A helical surface that mixes charged and greasy side chains poses an awkward chemical problem. A binder has to cover the nonpolar patches while leaving the neighboring glutamates, aspartates and arginines with either water or a suitable partner. Here that surface belongs to a secreted protein, possibly a single domain of it, and the binder is a nanobody.

Target sequence: MIKSEGVAVSGTDEPDFSGLEGGEEQAAEDAVQEVVNWYNTQIIAERRAPVPDEERLEELKAGRQAALADQAQLVTADPQEAERIAVVYAARLRDLKES

Starting nanobody: QVQLQESGGGLVQAGGSLRLSCTTSGFQSSHYDDSWFRQAPGEEREFVGAIFWLDGSTDYADSVKGRFTISRDNAKNTFYLQMNSLKTEDTAVYYCAKTLTRNPRNPNNKGYYWGQGTQVTVSS

Structure prediction before any mutation:
């Protein structure tokens, strides 16, 4: 039986708690994806605006690109870096929504 | 149009001090990490230090810890690199950057905005 605590790597038996071992990575993935989703929504809205702001559009695209780059690198992140990413991206999303 | 402009480079004797400035404009958001890189001839661009948006904490390359300090003045849209106890090995073109990526140490990540560079030359 795979114990929920202390399981660092995926087992092959069912039930499999190996996904819990990647909890920090999944939380970071979700936080980054929420920011990517926000950027996608804003880019669509800006392209549909009566007079699109091209400087805003380029900044939105650059922000999305940075988020996608961080998302791609999460596969190799250790748990401490994954937790930092989750915290940073949650804070970033709050800041983006307030602006 | 986002812009970053370094200033304050020049020639200085070893043991001396120099302060670089990076003045920025056109950014619509404030949640960027601010960083400095440098590149000596024939070398790859090297991380010098960063100041993080979220909590104002700093991170420095081992080669400059204790000698270099990054600070920012958000009212002037400017951040700084104070370089003390300069060594000839610090001779390089210094670049400021703003980024949203999680690891400001890696200059090959996408999502950097770069300045054009300022030369710092440390003579013995």
């Amino acid at each position: 039986m795979i114990k929920s605590e202390g399981v660092a790597v995926s087992g092959t038996d069912e039930p499999d708690f190996s996904g819990l071992e990647g909890g920090e990575e999944q939380a970071a993935e979700d936080a980054v994806q929420e920011v990517v989703n926000w950027y996608n929504t804003q880019i669509i809205a800006e392209r549909r605006a009566p007079v699109p702001d091209e400087e805003r559009l380029e900044e939105l695209k650059a922000g999305r690109q940075a988020a996608l780059a961080d998302q791609a690198q999460l596969v190799t992140a250790d748990p401490q870096e994954a937790e930092r990413i989750a915290v940073v991206y949650a804070a970033r999303l709050r800041d983006l929504k307030e602006s | 149009q986002v812009q970053l402009q370094e200033s304050g480079g020049g020639l200085v004797q070893a043991g001396g001090s120099l302060r670089l400035s990076c003045t920025t404009s056109g950014f619509q958001s404030s949640h960027y990490d601010d960083s400095w890189f440098r590149q000596a001839p024939g070398e790859e661009r090297e991380f010098v230090g960063a100041i993080f948006w979220l909590d104002g904490s700093t991170d420095y390359a081992d080669s400059v810890k204790g000698r270099f300090t990054i600070s920012r003045d958000n009212a002037k849209n400017t951040f700084y690199l104070q370089m003390n106890s300069l060594k000839t090995e610090d001779t390089a073109v210094y670049y400021c950057a703003k980024t949203l990526t999680r690891n400001p140490r890696n200059p090959n990540n996408k999502g950097y905005y770069w300045g054009q560079g300022t030369q710092v030359t440390v003579s013995s």

All structures and binding effects here are computed predictions, not experimental findings. Residues are numbered sequentially along each chain, without an antibody numbering scheme. Each candidate is compared with the parent sequence, meaning the best design so far.

## Candidate 1: R102L

R102L gives a better predicted binder. In the third binding loop, CDR3, Arg102 forms a salt bridge with the target's Glu81 and lies against Asp70 and Ile85. Leucine gives up the bridge and a backbone hydrogen bond to target Arg84, but keeps the Asp70 and Ile85 contacts and reaches Val88 and Tyr89. Covering this nonpolar patch probably outweighs the lost polar interactions, and R102L joins the parent sequence.

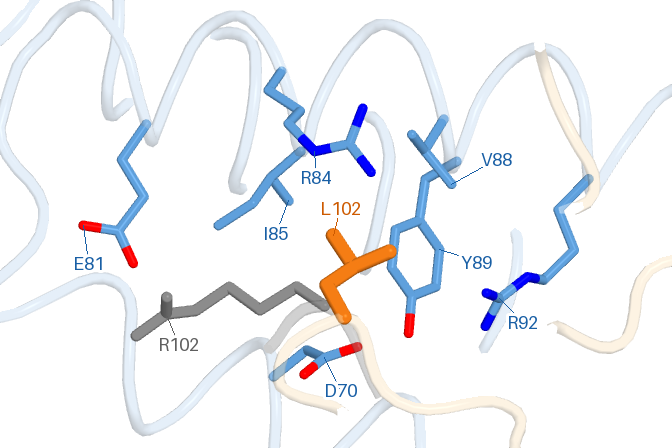
R102L, with the old side chain in gray, the new one in orange, and target residues including Glu81, Ile85, Val88 and Tyr89 in blue. Dashes in these pictures mark polar contacts in a single prediction; the text goes by what most predictions agree on, which may be fewer bonds.

## Candidate 2: G26L

With G26L, predicted affinity falls sharply. Gly26, in CDR1, only grazes the target's Glu59, and the leucine variant cannot be placed reliably on the target. The loop may need glycine's small size or its unusual backbone freedom.

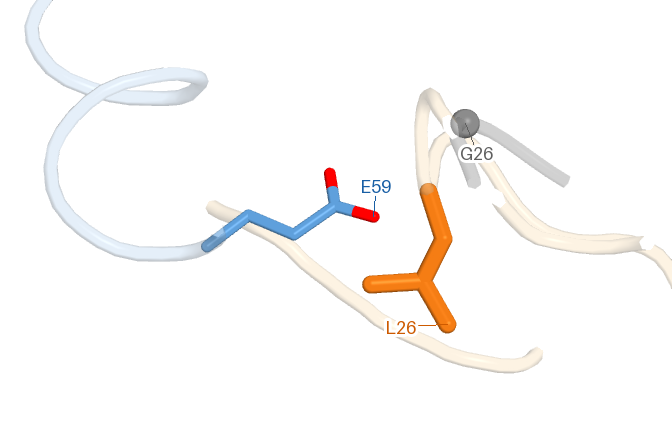
G26L beside target Glu59.

## Candidate 3: T101I

The computed verdict on T101I is that it strongly destabilizes binding. Thr101 of CDR3 rests against target Ala66, whereas the variant has no trustworthy bound structure. Isoleucine keeps threonine's branching but replaces its hydroxyl with a larger, nonpolar group, so either size or polarity could be responsible.

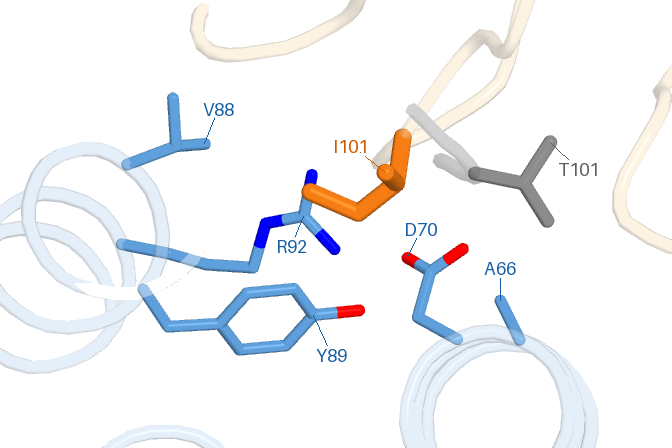
T101I laid onto the parent's pose, near target Ala66, Asp70, Val88, Tyr89 and Arg92.

## Candidate 4: L54A

L54A makes a far worse predicted binder. Leu54, in CDR2, sits against the target's Val88, and with alanine the binding geometry becomes uncertain. A lone methyl group is plausibly too short to cover that valine.

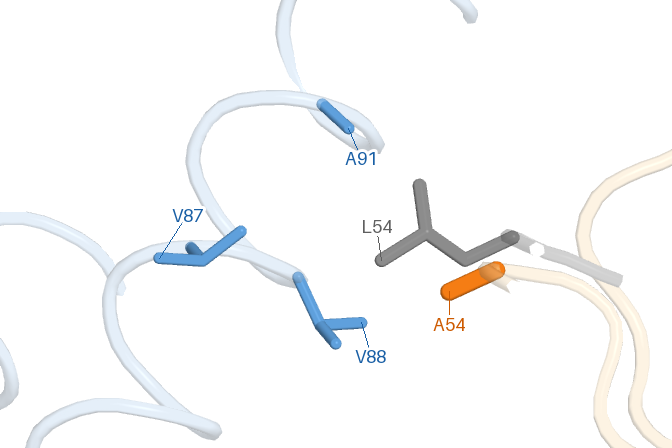
L54A with target Val87, Val88 and Ala91.

## Candidate 5: T101K

With T101K, modelled affinity drops steeply. No dependable pose shows what becomes of the threonine's contact with target Ala66. Since both nonpolar isoleucine and charged lysine fare badly, this CDR3 position seems to have little room for anything larger than threonine.

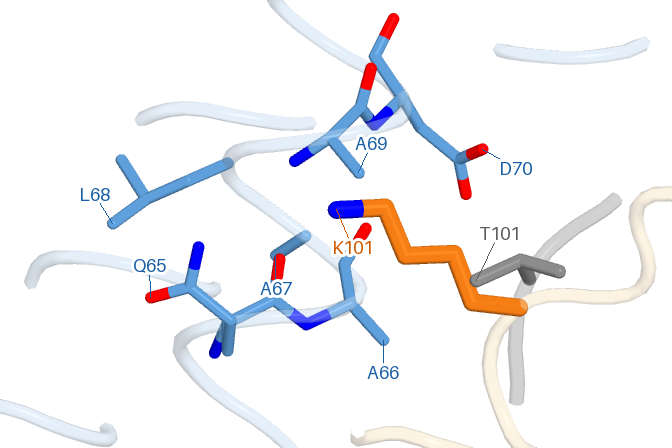
T101K laid onto the parent's pose, along target residues Gln65 to Asp70.

## Candidate 6: F52V

F52V is predicted to be highly destabilizing for binding. Phe52 in CDR2 only brushes target Arg84, as does valine. Farther away, the binder's Gln28 loses its contact with target Arg56 and its backbone hydrogen bond to Glu59. The local contacts do not explain the penalty, though the aromatic ring may help hold the loops in position.

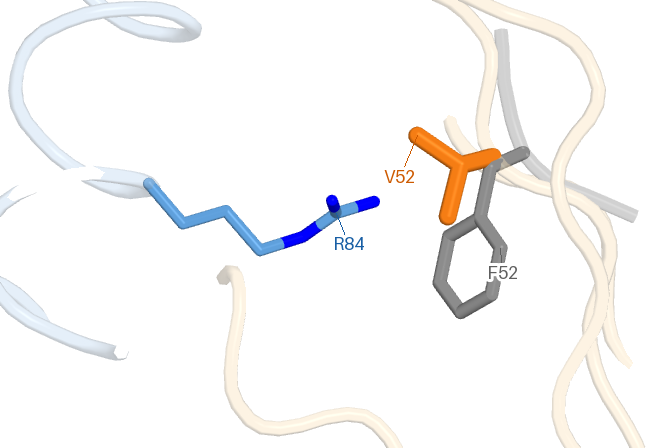
F52V next to target Arg84.

## Candidate 7: Y113L

Y113L yields a worse binder in the prediction. Tyr113, near the end of CDR3, skims the target's Glu58, Glu59 and Ala62, while leucine makes no lasting contact. Those light touches may matter, or the ring may support its own loop.

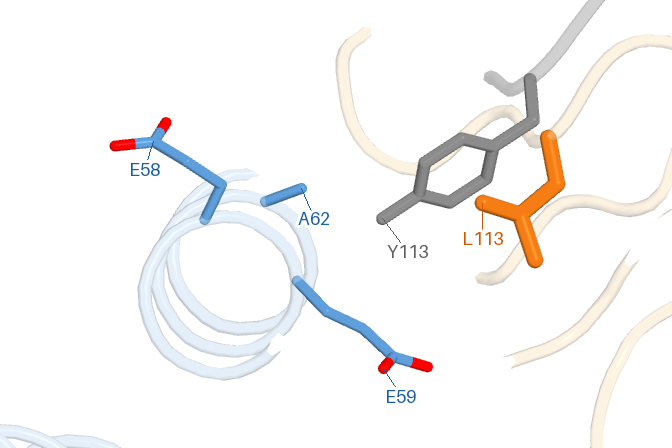
Y113L with target Glu58, Glu59 and Ala62.

## Candidate 8: L54M

With L54M, expected affinity falls. Methionine keeps this CDR2 position's contact with target Val88 and adds Val87 and Ala91, so the contacts alone do not account for the loss. One possibility is the cost of holding a more flexible side chain still.

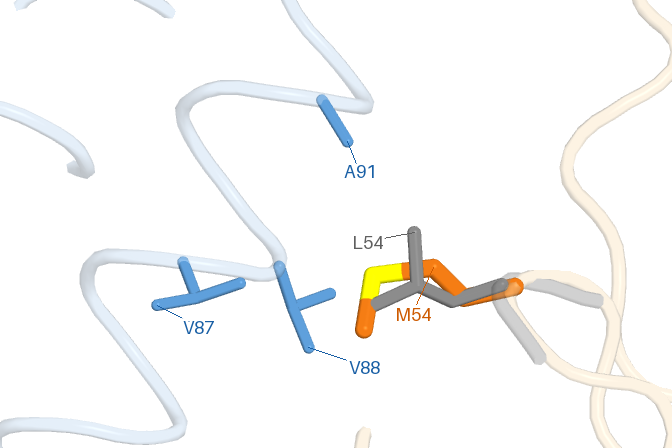
L54M facing target Val87, Val88 and Ala91.

## Candidate 9: Y113N

The Y113N variant is computed to destabilize binding. Asparagine loses the tyrosine's glancing contacts with target Glu58, Glu59 and Ala62, although the binder's Gln28 now leans on Glu59. A polar and a nonpolar replacement both fall short, which suggests that tyrosine's size or ring shape is what counts.

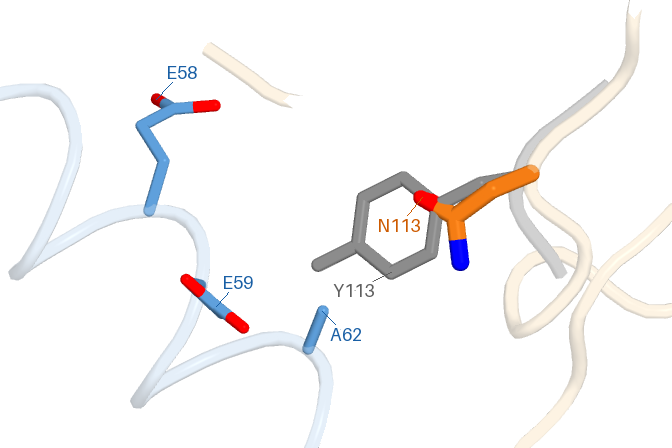
Y113N near target Glu58, Glu59 and Ala62.

## Candidate 10: K110R

K110R brings essentially no change in predicted binding. Lys110 in CDR3 lies against target Gln65. Arginine keeps the charge but finds no steady partner, while the binder's Leu100 picks up contact with target Arg92. These shifts may offset each other, and the parent sequence stays as it is.

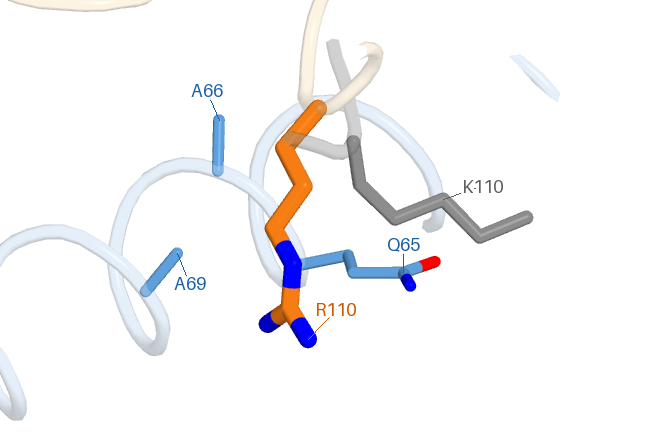
K110R with target Gln65, Ala66 and Ala69.

## Candidate 11: Q28T

With Q28T, computed affinity declines. Gln28 in CDR1 rests on target Arg56 and makes a backbone hydrogen bond to Glu59. Threonine also hydrogen bonds to Glu59 but no longer meets Arg56, presumably because it is shorter. A gained contact between binder Leu100 and target Arg92 does not appear to compensate.

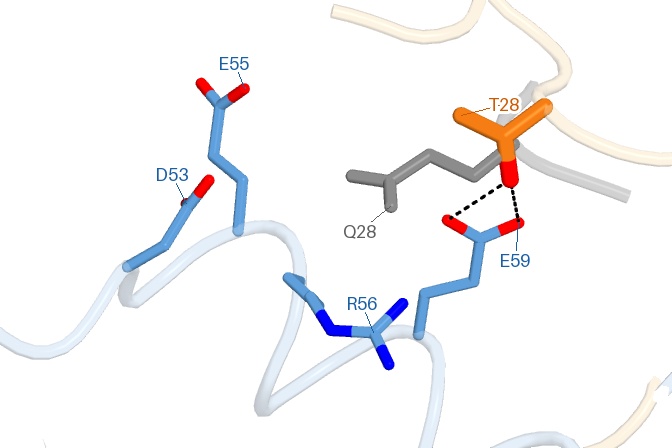
Q28T among target Asp53, Glu55, Arg56 and Glu59.

## Candidate 12: H31I

The prediction for H31I is that it stabilizes binding. His31 in CDR1 contacts the target's Arg92 and Leu96 and hydrogen bonds to Asp95. Isoleucine loses that bond but nestles against all three residues. It probably suits the surface formed by the leucine and the carbon portions of its charged neighbors, and a hydrogen bond that competes with water can be worth little. H31I is carried forward alongside R102L.

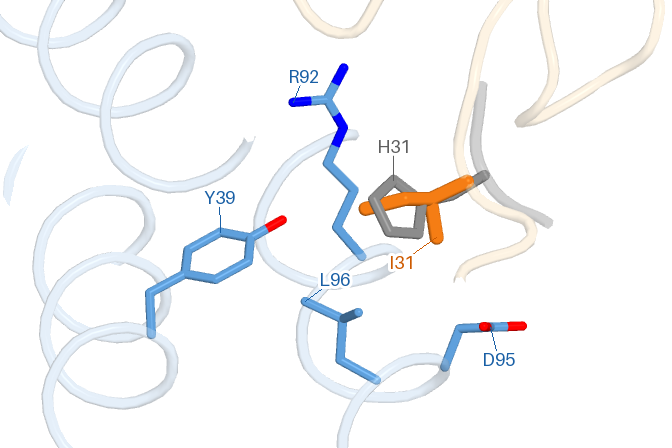
H31I with target Tyr39, Arg92, Asp95 and Leu96.

## Candidate 13: K110P

K110P produces a better predicted binder. Proline keeps the lysine's contact with target Gln65 and adds Ala69. Elsewhere in CDR3, Leu102 regains a backbone hydrogen bond to target Asp70 that comes and goes between designs, and Leu100 loses contact with target Ala66. The compact ring may both fit the helix surface and stiffen the loop in a useful shape. K110P enters the parent sequence.

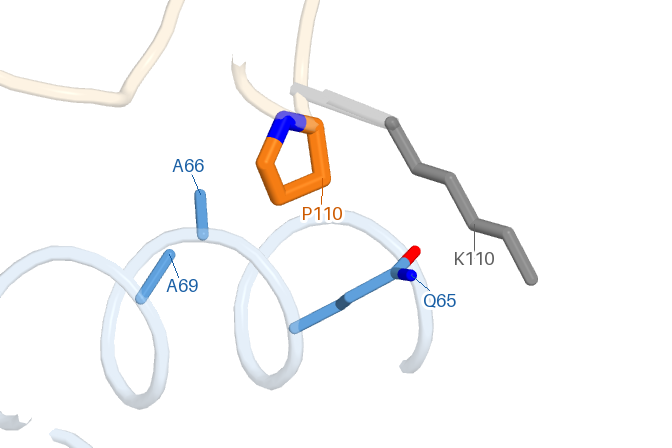
K110P beside target Gln65, Ala66 and Ala69.

## Candidate 14: D33N

With D33N, predicted affinity goes down. Both aspartate and asparagine at this CDR1 position make only marginal contact with target Arg92, and the binder's Tyr113 gains contact with target Ala62. The two side chains are nearly the same shape, so the loss may reflect weaker electrostatic attraction to the arginine, which does not require close contact.

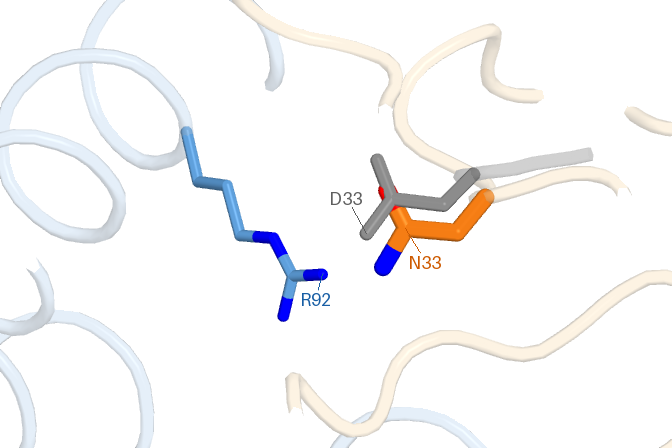
D33N near target Arg92.

## Candidate 15: L54Y

L54Y is modelled as roughly neutral for binding. Like methionine, tyrosine extends the CDR2 contact from target Val88 to Val87 and Ala91. Taken with alanine, these results suggest that the position needs some hydrophobic bulk but gains nothing from wider coverage alone. The parent sequence keeps leucine.

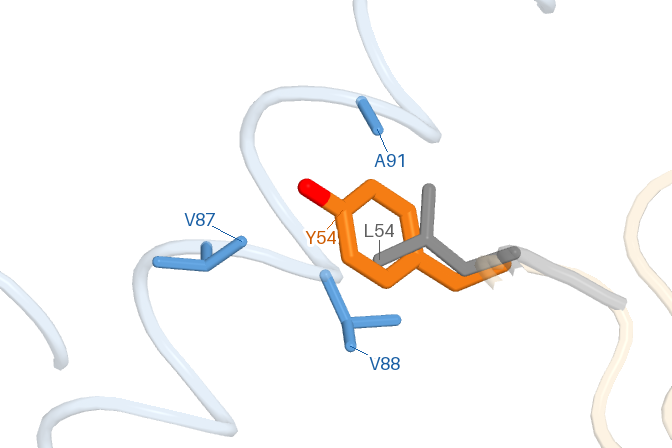
L54Y against target Val87, Val88 and Ala91.

## Candidate 16: Y32N

Y32N gives a much worse predicted binder. Tyr32 in CDR1 both lies against target Glu59 and hydrogen bonds to it. Asparagine does neither and merely grazes target Arg92, while binder Leu100 recovers its contact with target Ala66. An amide can donate hydrogen bonds too, but this one probably lacks the reach.

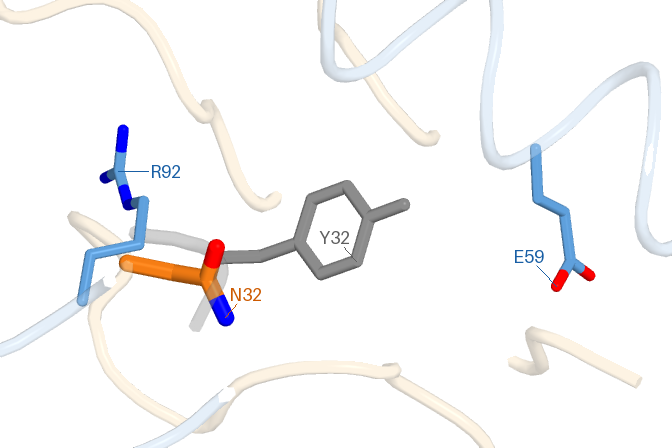
Y32N with target Glu59 and Arg92.

## Candidate 17: G111D

With G111D, modelled affinity falls a long way. Gly111 in CDR3 has only a faint contact with target Ala66, whereas aspartate meets target Arg92 and forms a salt bridge. However, binder Ser30 loses its hydrogen bond to target Asp95, and Pro110 parts from target Ala69. Making room for the side chain may distort the interface by more than the bridge can repay.

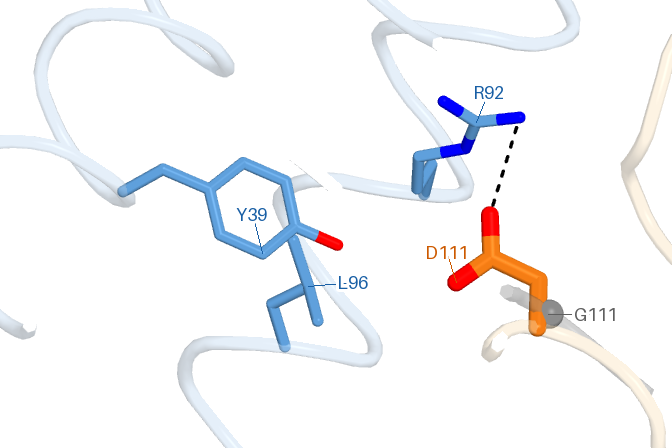
G111D with the parent laid onto the variant's pose, near target Tyr39, Arg92 and Leu96.

## What the target wants

The best design is R102L+H31I+K110P. It is predicted to bind far better than the starting nanobody, and its interface is modelled with confidence.

Final nanobody: QVQLQESGGGLVQAGGSLRLSCTTSGFQSSIYDDSWFRQAPGEEREFVGAIFWLDGSTDYADSVKGRFTISRDNAKNTFYLQMNSLKTEDTAVYYCAKTLTLNPRNPNNPGYYWGQGTQVTVSS

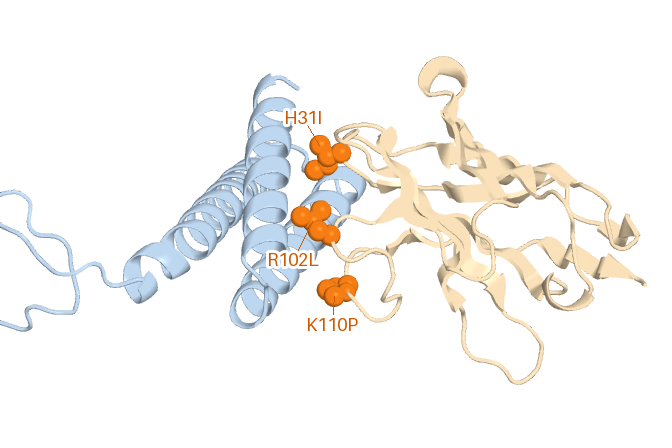
The final complex, with the target in pale blue, the binder in pale orange and the side chains that differ from the start as orange spheres.

The predictions favor modest nonpolar side chains against the target's helices. The binder's Leu102 covers target Ile85, Val88 and Tyr89, its Ile31 meets Arg92, Asp95 and Leu96, and its Pro110 sits on Gln65 and Ala69. In CDR2, Leu54 covers target Val88, and tyrosine serves about as well. The neighboring Trp53 lies across target Ala91, Arg92 and Asp95, although no candidate tests it.

Polar contacts frame these patches. The binder's Gln28, Ser29 and Tyr32 hydrogen bond to target Glu59, and its Ser30 to Asp95. Backbone hydrogen bonds link binder Leu100 to target Arg92, and binder Leu102 to target Asp70 and Arg84.

On the binder, the predictions favor keeping glycine at 26 and 111, threonine at 101, the reach of Gln28, the charge of Asp33, and the aromatic rings at 32, 52 and 113. They disfavor enlarging the small residues, trimming the aromatic ones, and putting alanine or methionine at 54. An added contact or salt bridge is not enough by itself to improve predicted binding, so each substitution is best judged by what it does to the whole interface.